# Nanobody recognition of a DprA-like protein

The surface this nanobody covers is built from two helices and the loops that follow them, where arginines lie beside exposed tryptophans and a leucine. It belongs to DprA-like DNA processing chain A from Actinomycetes, and the sequence may represent a single domain.

Target: MADRPYRVLVTGSRDWDDERLVRRELARVWNDVRNPIIIVHGACPRGADRHAAQWVRDWPATGLGGVTEEAHPANWSLNGKRAGFIRNAQMVNLGADVCLAFIKNGSRGASHTAALAEQAGIPVRRWTA

Starting nanobody: EVQLVESGGGLVQPGGSLRLSCAASGRTSSIEAMAWFRQAPGQEREFVAGIKVRTGSTLYADSVRGRFTNSRDNSKNTLYLQMNSLRAEDTAVYYCAAVAFSDDDDDYYWRIDTYWGQGTLVTVSS

All structures here are predicted, and each verdict on binding comes from a computed assessment of the interface, not a measurement. Numbering runs sequentially along each chain instead of following an antibody scheme. Every mutation is in the nanobody, and each mutant is built on and compared with the working design, the best so far.

## The helical face and adjoining loops

With D107E and I112V, predicted affinity decreases. In CDR3, D107 grazes target R20, whereas glutamate finds no steady partner. Valine keeps isoleucine's contacts with target D58 and W59 and adds W55, but nanobody Y109 loses target R24. Neither mutation can be singled out.

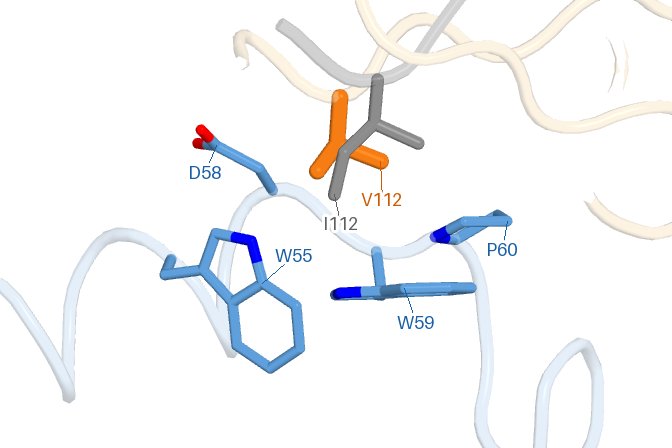
I112V beside target W55, D58, W59 and P60, with the old side chain gray, the new one orange and target residues blue. These views use one predicted model apiece and draw its polar contacts as dashes; the text follows the consensus of the predictions, so the two can differ.

S57L with V99H is predicted to impair binding severely, and no reliable complex emerges. S57 in CDR2 hydrogen-bonds to the backbone of target N35, while V99 in CDR3 rests against target W59 and L64. Leucine lacks a hydroxyl, and polar histidine may suit that hydrophobic patch poorly.

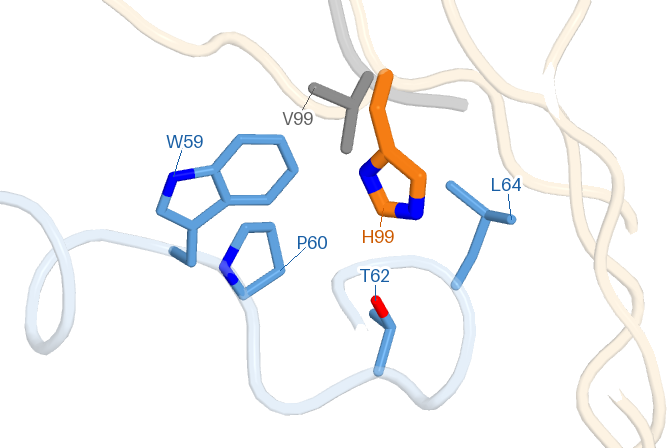
V99H near target W59, P60, T62 and L64.

The S57N, W110Y mutant has lower predicted affinity. Asparagine bonds to the backbone of target R34 in place of N35. In CDR3, tyrosine retains tryptophan's contacts with target R20 and R23 but loses E19, so either site could be responsible.

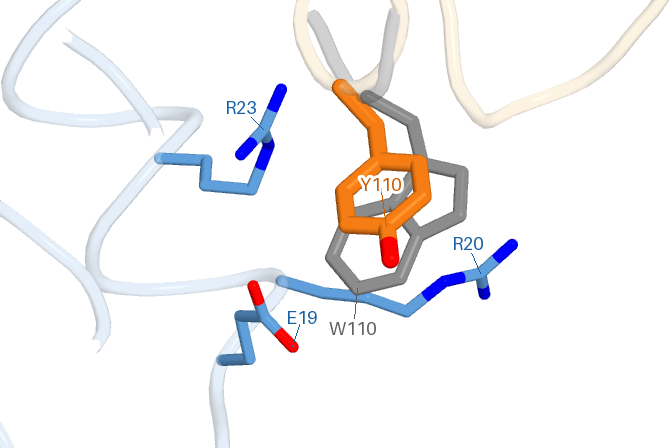
W110Y with target E19, R20 and R23.

Predicted affinity falls sharply for L59P with F101W, which yields no trustworthy pose. Nanobody F101 lies against target A27, W30 and W59, where a larger ring may not fit. Nanobody L59 only brushes the target, but proline could distort the strand leaving CDR2.

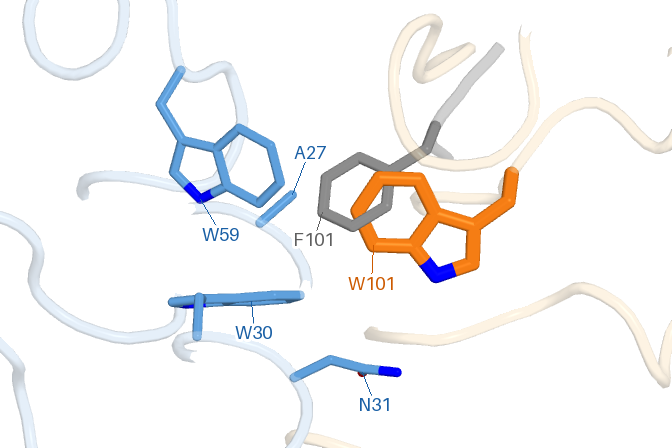
F101W among target A27, W30, N31 and W59.

Y109E and W110F together are predicted to impair binding. Glutamate gives up tyrosine's packing on target R24, A27 and R28, while phenylalanine settles against R23, R24 and A27. The pose shifts: nanobody D103 gains a salt bridge to target R20, but framework F37 loses target A61 and L64.

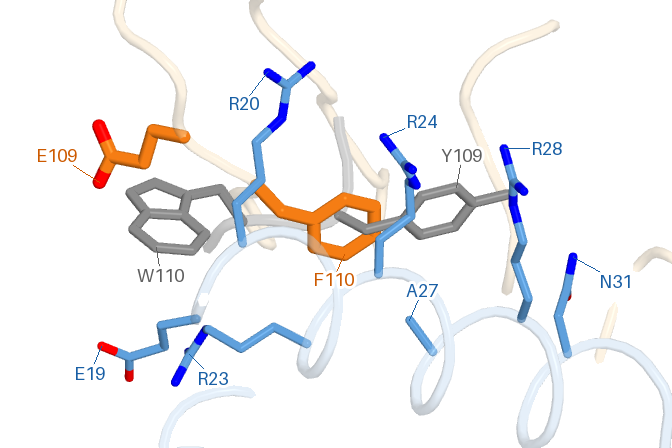
W110F and Y109E along target R20, R23, R24, A27 and R28.

Combining A33R, S57T, W110A and I112L greatly decreases predicted affinity and leaves the pose unresolved. A33 in CDR1 sits against target W30, where arginine may be too bulky. Alanine at 110 also removes the ring that covers target E19, R20 and R23.

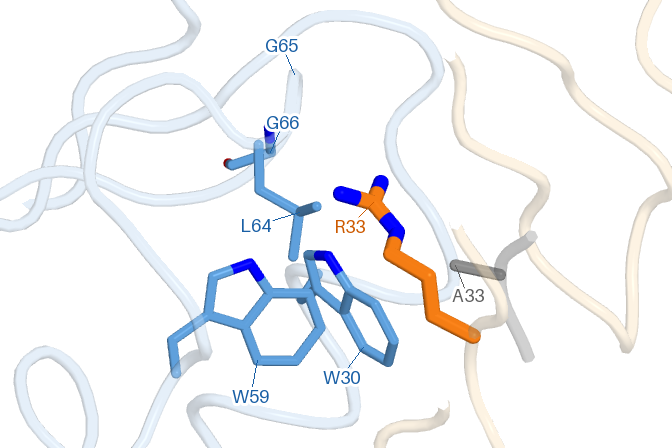
A33R near target W30, W59 and L64.

V99F, D106R, Y109Q and I112M are jointly predicted to weaken binding greatly, with no dependable docking. Phenylalanine may crowd target W59 and L64, and arginine at 106 puts positive charge near target R20. The four effects cannot be separated.

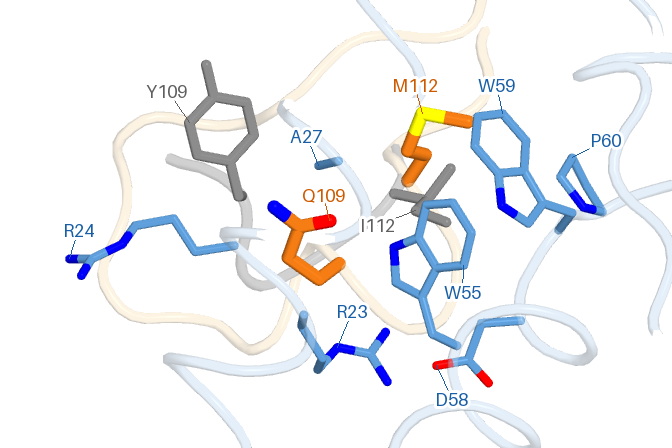
Y109Q and I112M, laid onto the earlier pose, with target R24, A27, D58 and W59.

For T58L with Y109R, predicted affinity drops steeply and the placement becomes uncertain. Nanobody T58 makes only glancing contact with target N35. Y109 lies against target R24 and R28, which could repel an incoming arginine.

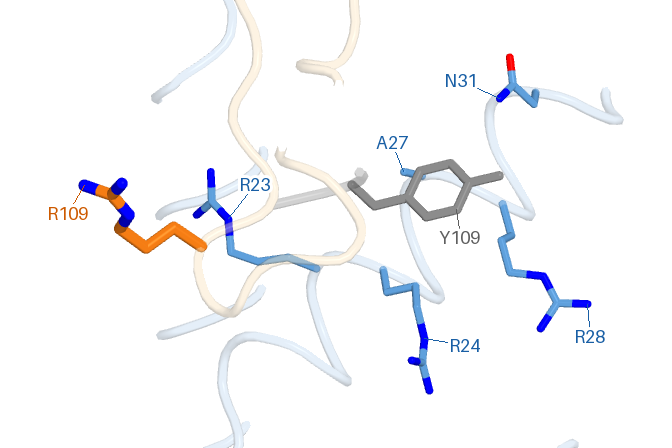
Y109R, laid onto the earlier pose, beside target R23, R24 and R28.

The L59A, I112V mutant shows a large predicted loss of affinity and no credible pose. Since the earlier mutant containing I112V still docks, suspicion falls on L59A, although the leucine's faint contacts with target N35, G63 and G66 do not explain so large an effect.

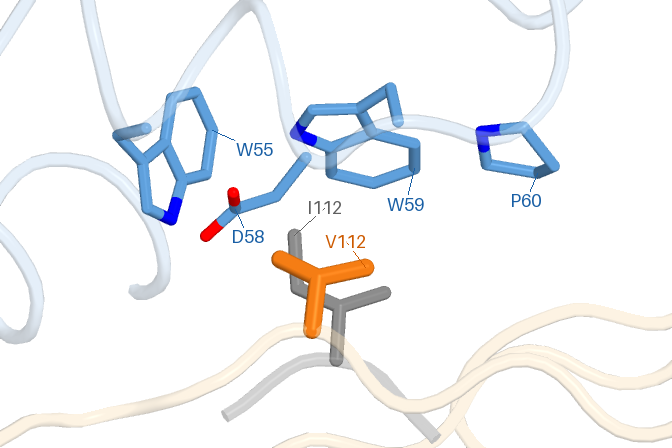
I112V against target W55, D58, W59 and P60.

## The polar rim and the arginine-rich helix

R54K leaves predicted affinity essentially unchanged. In CDR2, lysine keeps arginine's packing on target N31, adding a hydrogen bond to its backbone and a salt bridge to target D32. These exposed interactions may only repay the cost of displacing water.

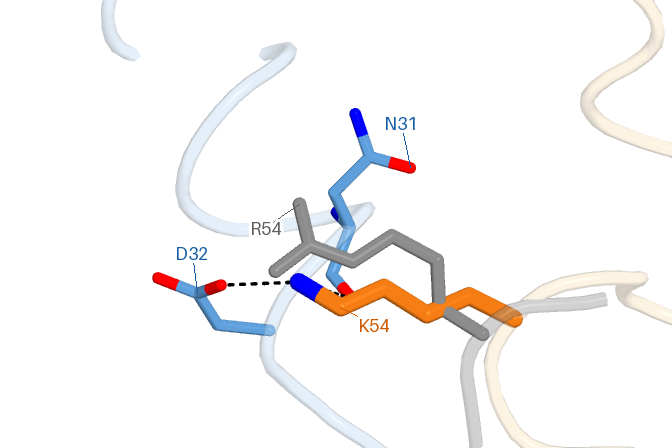
R54K beside target N31 and D32.

V99I, Y109W, W110E and I112V together are predicted to impair binding badly, and no convincing complex forms. Glutamate at 110 might complement target R20 and R23, but it sacrifices the aromatic surface laid against them. The other three mutations also alter packing residues, so the cause remains open.

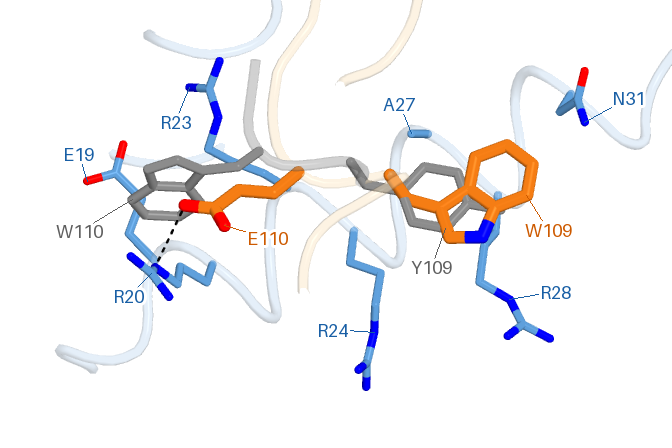
Y109W and W110E along target E19, R20, R23, R24 and R28.

With E32A, D105E, Y108G and W110F, predicted affinity increases. Alanine maintains the contact with target W30, and glycine replaces a tyrosine with no steady partner. E105, previously an unengaged aspartate, forms a salt bridge with target R20, as does nanobody D103. F110 packs on target R23, R24 and A27 and preserves the backbone hydrogen bond to R23. Charge pairing plausibly helps, but no mutation is isolated, and W110F also occurs in an impaired mutant. All four pass into the working design.

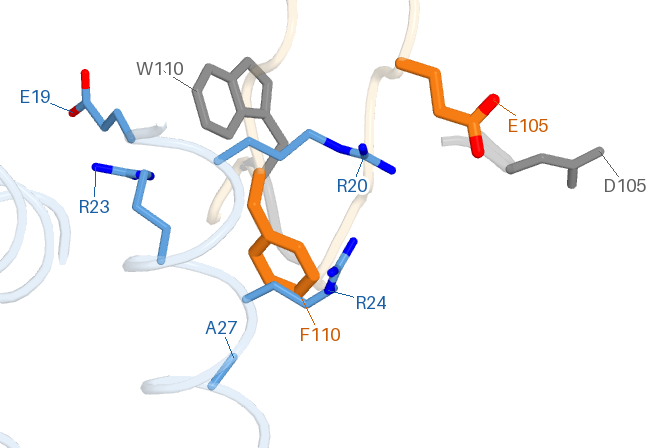
W110F and D105E with target R20, R23, R24 and A27.

Adding R54K and Y109T is predicted to improve binding, and both are kept. In this background, arginine and lysine alike touch target N31 and pair with D32. Threonine abandons the hydrogen bond and packing that Y109 now makes with target R23, while neighboring F110 gains target R20. The earlier neutrality of R54K points tentatively to Y109T, which may give the phenylalanine room.

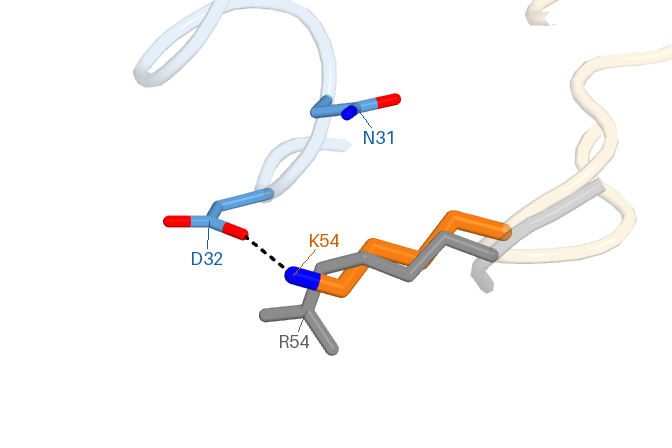
R54K with target N31 and D32.

K54S alone increases predicted affinity and joins the working design. Serine forfeits the salt bridge to target D32 but packs on target N31 and hydrogen-bonds to its backbone. Nanobody T55 and S57 gain hydrogen bonds with target R34. Lysine's earlier bond to N31 brings no benefit, so the advantage may lie in a short side chain letting CDR2 settle.

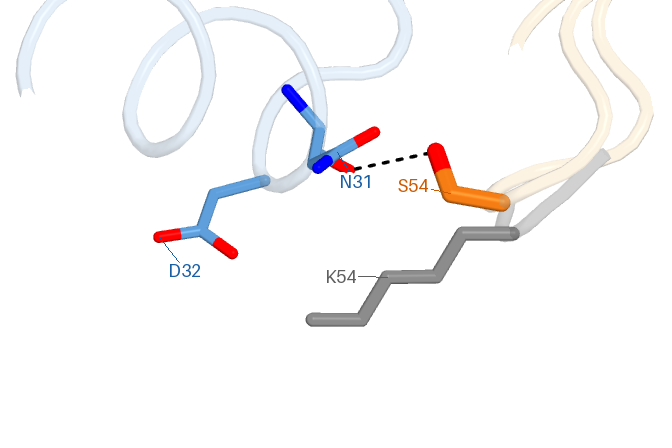
K54S next to target N31 and D32.

G108N makes no appreciable difference to predicted affinity, so glycine stays. Asparagine packs on target R20, which glycine merely skims, but added contact with this flexible side chain appears to be worth little.

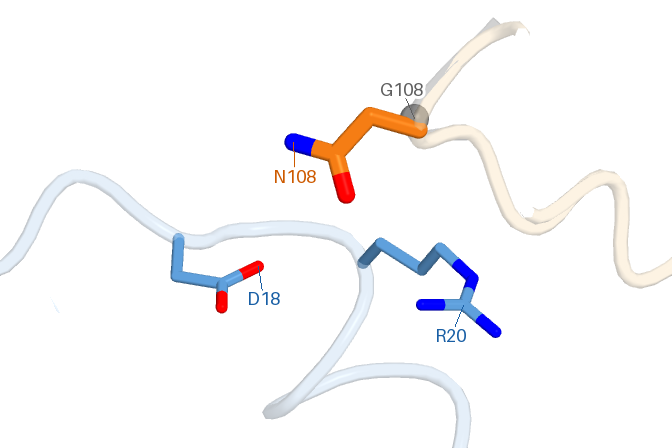
G108N near target D18 and R20.

The S54R, A100V, E105D, T109E mutant has much lower predicted affinity. R54 forms a salt bridge with target D32 and D105 with target R20, while positions 100 and 109 still make little or no contact. However, nanobody A32 loses target W30, and nanobody A35 and F37 lose target L64. The ion pairs apparently cannot offset the lost hydrophobic packing.

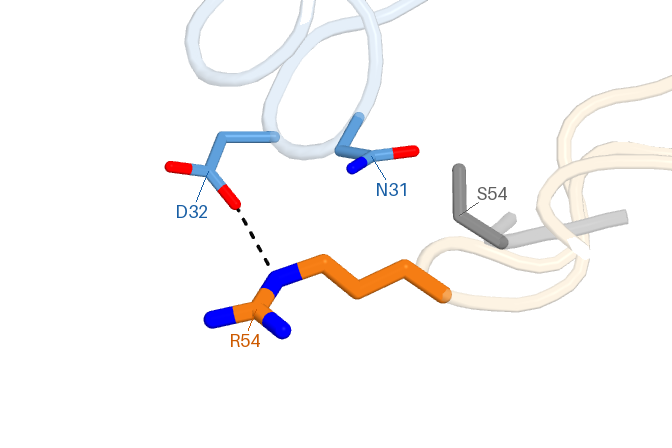
S54R beside target N31 and D32.

K52N, S57D, G108R and F110S are predicted to impair binding heavily, leaving no reliable pose. In CDR2, K52 bonds to the backbone of target W30 and V33, which asparagine may be too short to reach. Serine at 110 strips away the ring covering target R20, R23, R24 and A27, and R108 brings like charge toward R20.

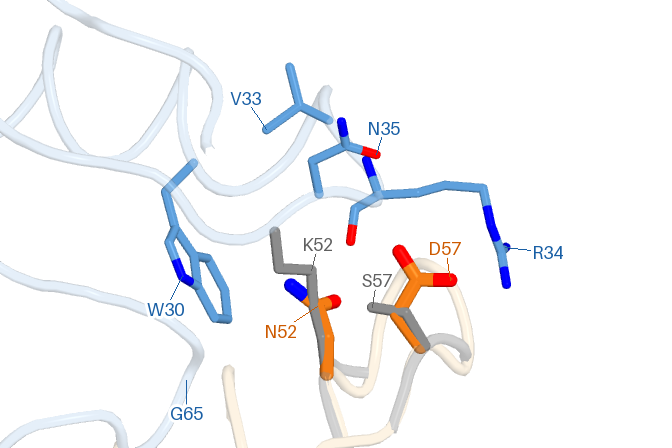
K52N and S57D, laid onto the earlier pose, with target W30, V33, R34 and N35.

## The interface as a whole

The best design carries E32A, R54S, D105E, Y108G, Y109T and W110F. Its modelled interface is confident, and its predicted affinity is far above that of the starting nanobody.

Final nanobody: EVQLVESGGGLVQPGGSLRLSCAASGRTSSIAAMAWFRQAPGQEREFVAGIKVSTGSTLYADSVRGRFTNSRDNSKNTLYLQMNSLRAEDTAVYYCAAVAFSDDEDDGTFRIDTYWGQGTLVTVSS

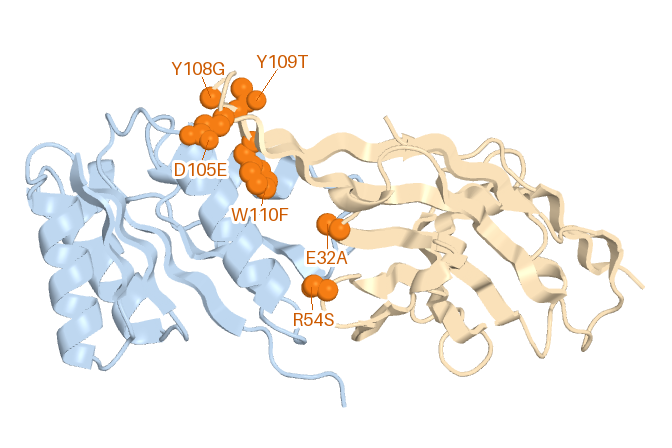
The final complex, with the target pale blue, the nanobody pale orange and side chains that differ from the start as orange spheres.

The predictions favor closely fitted hydrophobic side chains over target W30, W59 and L64. The nanobody supplies small A32, A33 and A35, aliphatic V99 and I112, and aromatic F37, F47 and F101, with L59 alongside on target P36 and G65. Along the arginine-rich helix, they favor phenylalanine at 110, small neutral threonine at 109, and acidic residues at 103 and 105 facing target R20. In CDR2, they favor K52 and serines at 54 and 57, all bonding to target backbone.

Mutants predicted to fare poorly tend to add bulk at nanobody positions 33, 99 or 101, replace S57 or L59, remove the ring at 110, or put positive charge near the target's arginines. These warnings come from combined mutations, so each is tentative. Above all, the predictions discourage trading hydrophobic packing for extra salt bridges.